# Fitting a minibinder to a cyclic nucleotide-binding domain

Helices that mix oily and charged side chains pose an awkward problem for a binder: it must cover the nonpolar surface without stranding polar groups away from water. The site here was such a surface, on a cyclic nucleotide-binding domain-containing protein from Oceanospirillales. All structures and binding effects below were computed, not measured.

Target sequence: MPENIPIHRLKDMPVFGGLRDDVVKQILEGSHYVEREAGEPFFLEGERGDSSFIVETGSAALFKLGESGQSHQIRSFLPGECFGAMALLGVYPRSGVVKALEPCRAVEIKADQLFTMYQADPEQYLLMFMNMARDLSRRLRDTDDQLVVCLDERIHAE

Starting minibinder, 67 residues: MSEPSPEFLRAAFEIIVYAFTEQDDEEEIIESIEEFLSSKYDTPESKKFLKLLKKVFKKYYFSDDES

Here is the predicted structure of the unmutated complex.
Amino acid sequence: MPENIPIHRLKDMPVFGGLRDDVVKQILEGSHYVEREAGEPFFLEGERGDSSFIVETGSAALFKLGESGQSHQIRSFLPGECFGAMALLGVYPRSGVVKALEPCRAVEIKADQLFTMYQADPEQYLLMFMNMARDLSRRLRDTDDQLVVCLDERIHAE
Amino acid sequence: MSEPSPEFLRAAFEIIVYAFTEQDDEEEIIESIEEFLSSKYDTPESKKFLKLLKKVFKKYYFSDDES
């Protein structure tokens, strides 16, 4: 059952930063674990999803098909990181495939649960929204930094 | 209790991500979010959300040491 995770461990995850313990408990009471072996999908491209996932252990990644039919890894998700975040705002078609890279356990959070709790304590849930947005922004900056390194290497390697 | 539409919440999340990515200054981040959402959504629900967003931003992210 999803209640095995200590609250203090979850509060260390970026997505829960600054949230009160009673709010985190309410989220977890409406959530459950999803486990996947390496290569197993959490969801497929085009599926209508109403869930977001927070990685507890292991790792996952977003993949998209190229024109050649080759699958490309676009972004990875480590413990404490969230994927499928747009589903928190309602049903949203998945933009790609998210699969486990190794044995992966994630907490699945339904949009309806978070919307109900938004009505009860909007400040706390907005803080969660902002934590998720900042986490995604940080990952975009990391990707940009990696791109700059690659571009510099190409220029200097001639 | 009145709620923003799912469409508004989706737009808000997206612009918050872009604002954090493109800007480091609290006022610039808040202004970017407010400008975008206010230009597209002008409802009591969106105005209430923006007021709350500013409060959360100041309280948890960019609060200054005032003492």

The binder met the target mainly through helices 1 and 3. Each candidate added mutations to the template, the best design so far. Mutations always refer to the binder.

## R10V/L52H/Y61F

The predicted effect of R10V/L52H/Y61F was neutral for binding. V10 kept the arginine's packing on target L89 and Y92 and added V91, while H52 lost target E123. Without a hydroxyl, F61 gave up hydrogen bonds to target N131 but reached L127. Gains and losses may have cancelled.

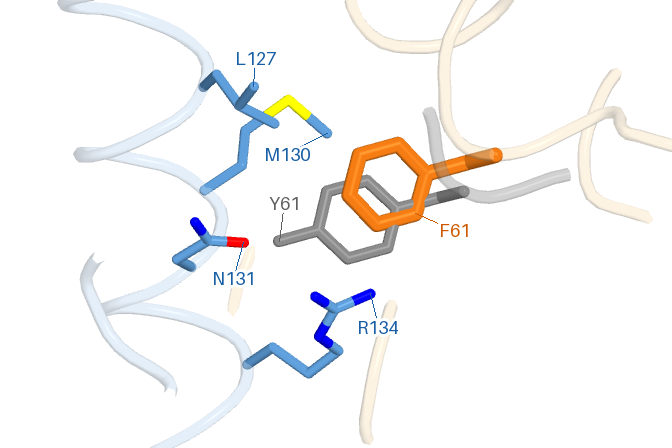
Y61F beside target L127, M130, N131 and R134, with the old side chain gray, the new one orange and target residues blue. In every panel, a dashed line is a polar contact in that particular model; only those that persist from model to model count as bonds in the text.

## F20Y/L52R/V56L

F20Y/L52R/V56L was a predicted regression from the template. Y20 added packing on target A133 but lost a backbone hydrogen bond to R141. R52 traded target E123 and L126 for a hydrogen bond to Y118, and L56 lost L127. Thinner packing along helix 3 was a plausible cause.

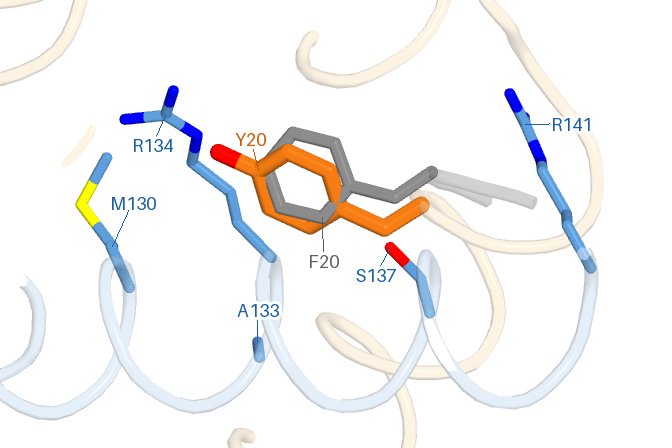
F20Y near target A133, R134 and R141.

## P4G/F49S/L52I

P4G/F49S/L52I appeared to impair modelled binding severely. No reliable pose emerged. Binder P4 had rested on target Y118, and F49 and L52 on L126, so shrinking two of them may have removed needed nonpolar surface.

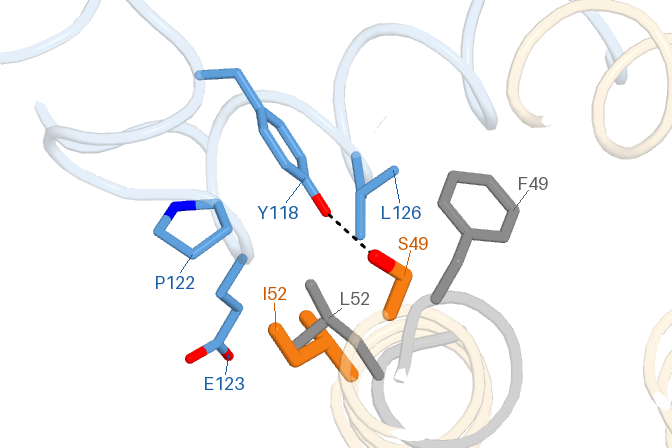
L52I and F49S near target Y118, P122, E123 and L126.

## L9M/F13E/F57M

For L9M/F13E/F57M, the predicted effect on binding was unfavorable. Binder F13 had nestled among target M86, L89, F129, M132 and A133; glutamate kept only F129 and hydrogen-bonded to Y125. A charge in this oily pocket was the likeliest problem, since M9 merely shifted from target F115 to Y118 and M57 stayed on M130.

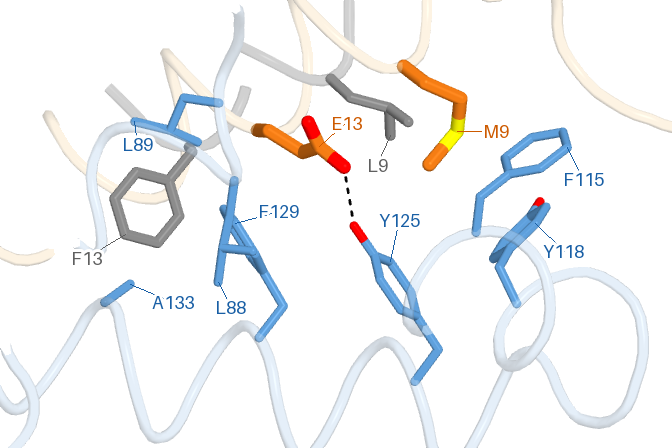
F13E and L9M near target L89, F115, Y118, Y125 and F129.

## I16V/Y61F/S67N

I16V/Y61F/S67N was a predicted improvement and became the template. V16 still sat on target A133, and position 67 remained without a steady contact. F61 again traded hydrogen bonds to target N131 for packing on L127. Y61F had also been in a neutral candidate, and these contacts did not clearly explain the gain.

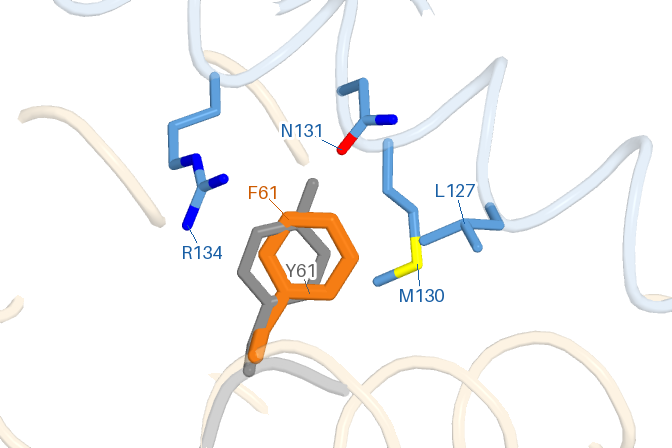
Y61F against target L127, M130, N131 and R134.

## L52E/L53P/F61Y

L52E/L53P/F61Y appeared to weaken predicted binding sharply. The complex could not be modelled confidently. F61Y only restored the starting residue, while L52E put a charge where leucine had met target P122. L53P was the chief suspect, replacing packing on target L126 and M130 with a residue that disrupts helices.

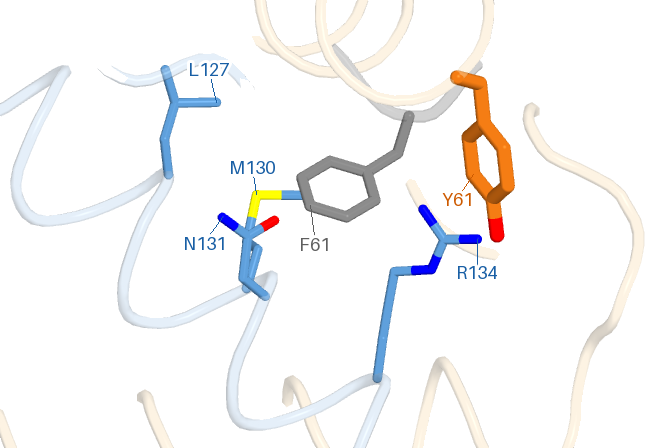
F61Y near target L127, M130, N131 and R134.

## P4D/F13W/T21H

The computed effect of P4D/F13W/T21H was strongly unfavorable for binding. W13 kept most of the pocket, exchanging target M86 for L88. H21 reached target L140 and R141 but lost the threonine's hydrogen bonds to S137, and D4 left Y118. Those flanking losses may have mattered as much as the larger ring.

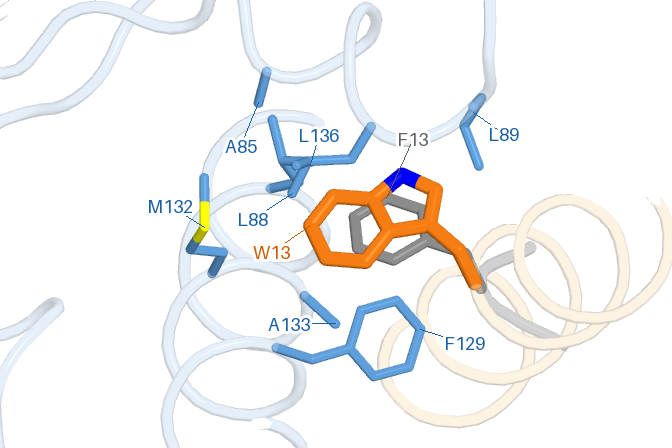
F13W among target L88, L89, F129, M132 and L136.

## L9F/L53F/F62E

With L9F/L53F/F62E, predicted binding was essentially unchanged from the template. Binder L9 had only grazed the target, whereas F9 packed against the rings of F115, Y118 and Y125. F53 kept target M130 but lost L126, and binder E3 slipped off F115 and Y118, possibly offsetting the gain. Position 62 made no lasting contact.

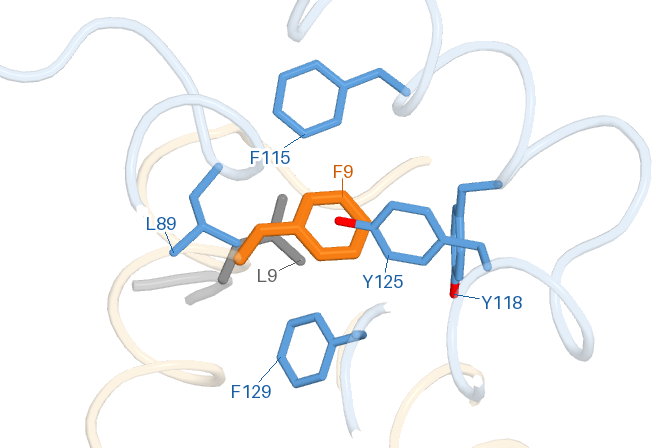
L9F beside target F115, Y118 and Y125.

## L9I/V56G/F57K

L9I/V56G/F57K appeared to harm modelled binding badly. No convincing pose remained. Position 9 had contributed little, but V56G erased a side chain touching target E123, L126 and L127, and F57K put a charge where a ring had covered M130. Glycine may also have loosened the helix.

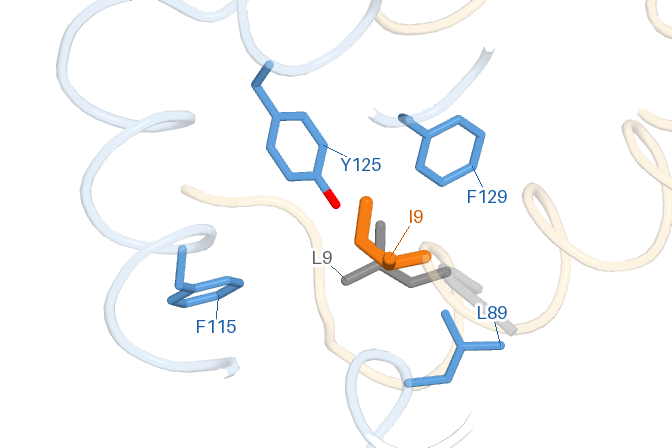
L9I near target L89, F115, Y125 and F129.

## M1S/L53Y/Y60N

The prediction for M1S/L53Y/Y60N was strongly unfavorable. S1 lost a backbone hydrogen bond to target Q119, and N60 still touched L127. Y53 kept target M130 and lost L126, just as phenylalanine had in a neutral candidate. Its extra hydroxyl may have suited these oily surroundings poorly, but no mutation was tested alone.

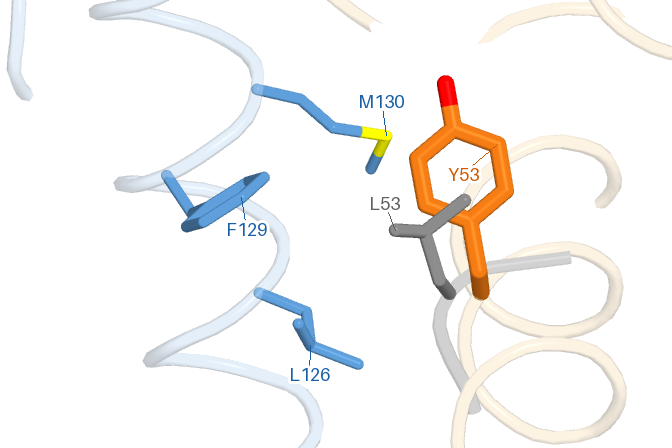
L53Y near target L126, F129 and M130.

## V17A/F20Q/F49N

V17A/F20Q/F49N was a large predicted step back from the template. Its pose was too uncertain to interpret. Binder V17 and F20 had covered the stretch from target A133 to S137, and F49 had met Y118, Y125, L126 and F129. Smaller or polar replacements probably stripped packing from both helices at once.

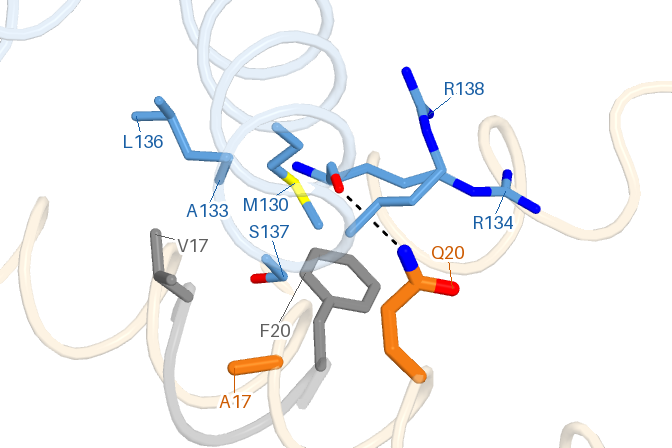
F20Q and V17A near target A133, R134, L136 and S137.

## E3D/F13M/Y60E

E3D/F13M/Y60E appeared to have little effect on predicted binding. Flexible, nonpolar M13 kept all of the phenylalanine's partners except target M86, suggesting that the pocket did not strictly require a ring. D3 hydrogen-bonded to target Q119 and E60 formed a salt bridge with R134, while binder F61 lost L127 and M130.

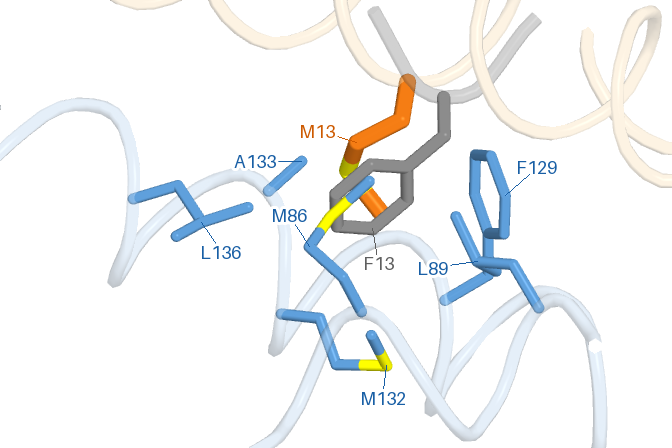
F13M among target M86, L89, F129, M132 and L136.

## P6R/L9F/V16T

The predicted effect of P6R/L9F/V16T was favorable, and it became the template. Where proline had only brushed target L89, R6 formed a salt bridge with D112 and lay against F115. F9 again met target F115, Y118 and Y125, and T16 added M130. Since L9F had earlier been in a neutral candidate, the neighboring charge pair may have helped.

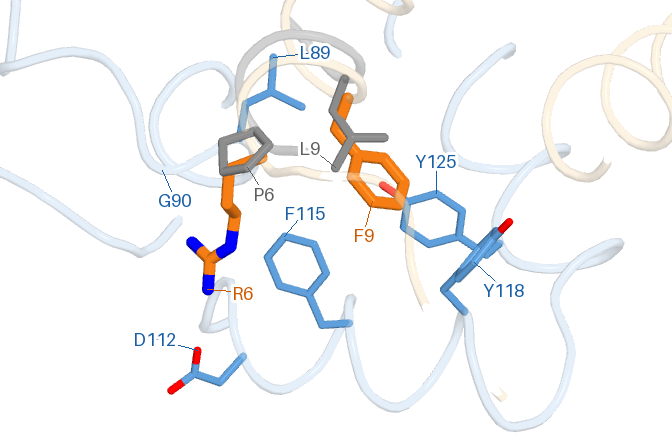
L9F and P6R beside target D112, F115, Y118 and Y125.

## F13I/V56Y/F57V

F13I/V56Y/F57V fell far below the template in predicted binding. Branched I13 lost target M86, M132, A133 and L136, apparently too short to span the pocket. Y56 exchanged target E123 for M130, which V57 now scarcely reached. Binder T21 also lost its hydrogen bonds to target S137.

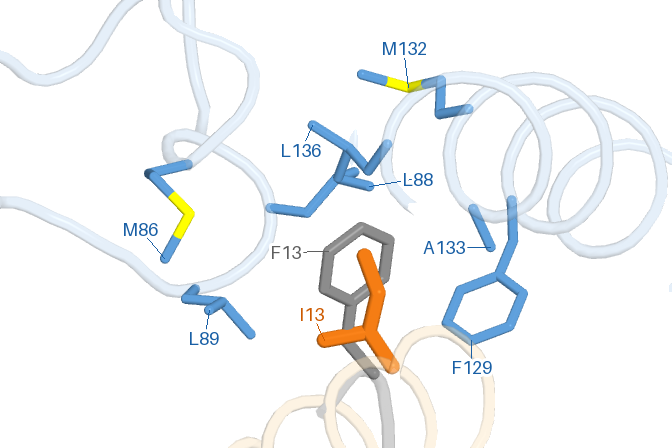
F13I near target M86, L89, F129, M132 and L136.

## Q23Y/L53F/E66F

Q23Y/L53F/E66F appeared to improve modelled binding and was carried forward. Position 66, previously without a stable contact, now packed on target R134 and made backbone hydrogen bonds to R134 and R138. Binder Y60 shifted from target L127 to M130 and N131. F53 kept target F129 and M130 but lost L126, and Y23 only skimmed R141. The newly anchored tail plausibly contributed.

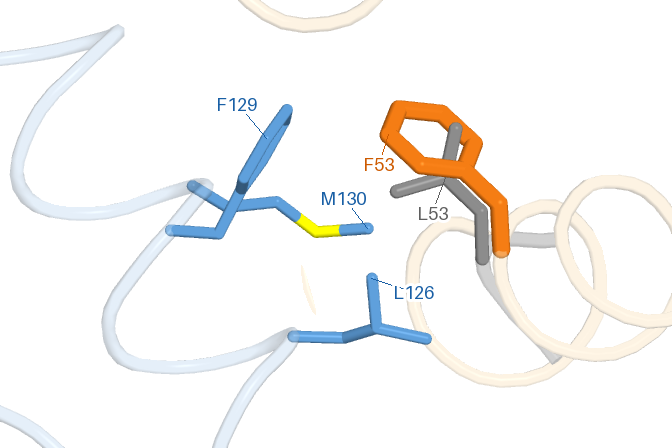
L53F beside target L126, F129 and M130.

## A12G/F53M/Y60F

For A12G/F53M/Y60F, the computed effect on binding was very unfavorable. F60 lost the tyrosine's hydrogen bonds to target M130 and N131 and fell back on L127. M53 lost target F129, which position 12 hardly touched before or after. Binder F20 and V56 also left target M130, suggesting a wider loosening.

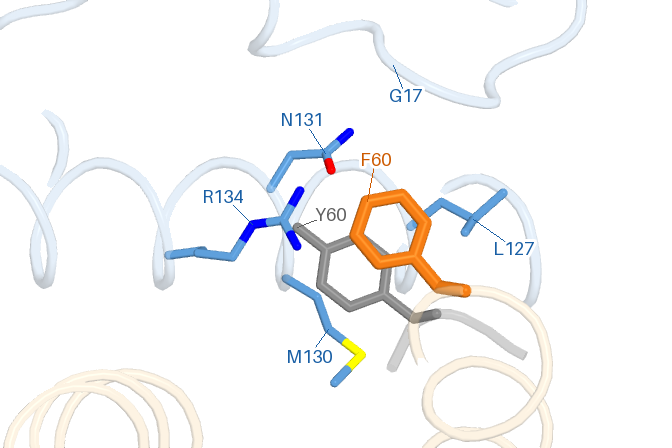
Y60F near target L127, M130 and N131.

## A12G/E14I/N67A

A12G/E14I/N67A was about level with the template in predicted binding. I14 swapped a hydrogen bond to target Y92 for packing on M86. A67 kept the hydrogen bond to target R138, which ran through the backbone. A12G was tolerated here, pointing to F53M or Y60F as the previous candidate's trouble.

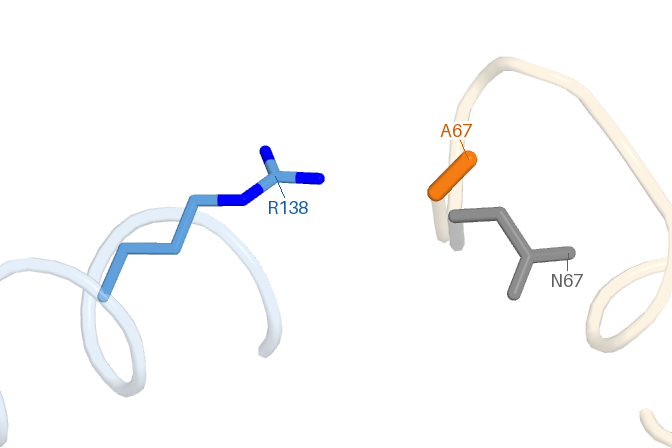
N67A beside target R138.

## P4V/V17P/F49Y

P4V/V17P/F49Y appeared to reduce predicted binding greatly. V4 left target Y118, binder E3 lost Y118 and Q119, and Y49 lost F129. P17 still touched target A133 and L136, but proline lacks the backbone NH that a helix needs, a cost that packing contacts would not reveal.

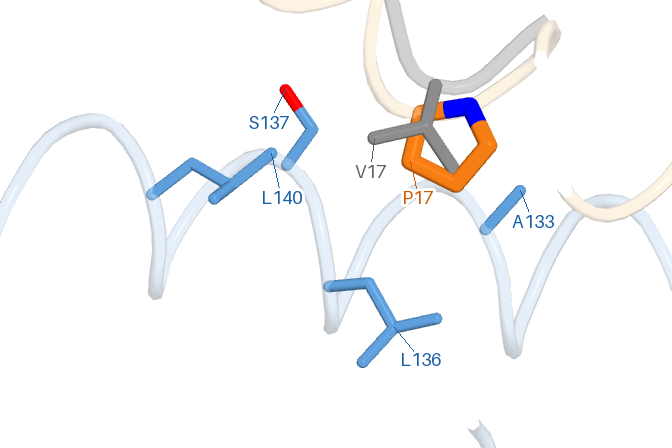
V17P near target A133, L136 and S137.

## The final design

The best design came from Q23Y/L53F/E66F and differed from the start by P6R/L9F/I16T/Q23Y/L53F/Y61F/E66F/S67N. Its predicted binding was far better than the start's, with a confidently modelled interface, although F61 no longer made a steady target contact.

Final sequence: MSEPSREFFRAAFEITVYAFTEYDDEEEIIESIEEFLSSKYDTPESKKFLKLFKKVFKKYFFSDDFN

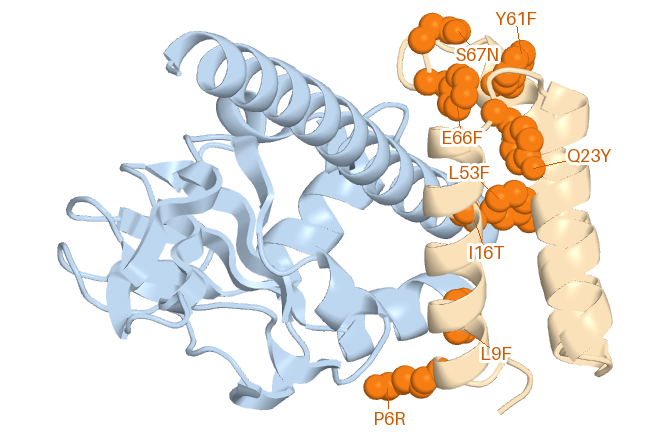
The final complex, with the target pale blue, the binder pale orange and side chains that differ from the start as orange spheres.

## What this target wants

Mutations came in groups, so preferences at single positions remain inferences.

On helix 1, the predictions favored a large nonpolar residue at binder position 13, phenylalanine or possibly methionine, in the pocket around target L89, F129 and M132. They favored F9 against target F115, Y118 and Y125, and V17 and F20 over A133. On helix 3, they favored nonpolar F49, F53, V56 and F57 across target L126, F129 and M130.

Around this core, the best model paired binder R6 with target D112, D24 with R141 and K55 with E123. Binder T21 hydrogen-bonded to target S137, Y60 to N131, and the tail's backbone to R134 and R138.

The predictions disfavored candidates that put charged or small polar residues in the core, introduced proline mid-helix, shrank residues 13, 56 or 57 substantially, or replaced P4, which rested on target Y118.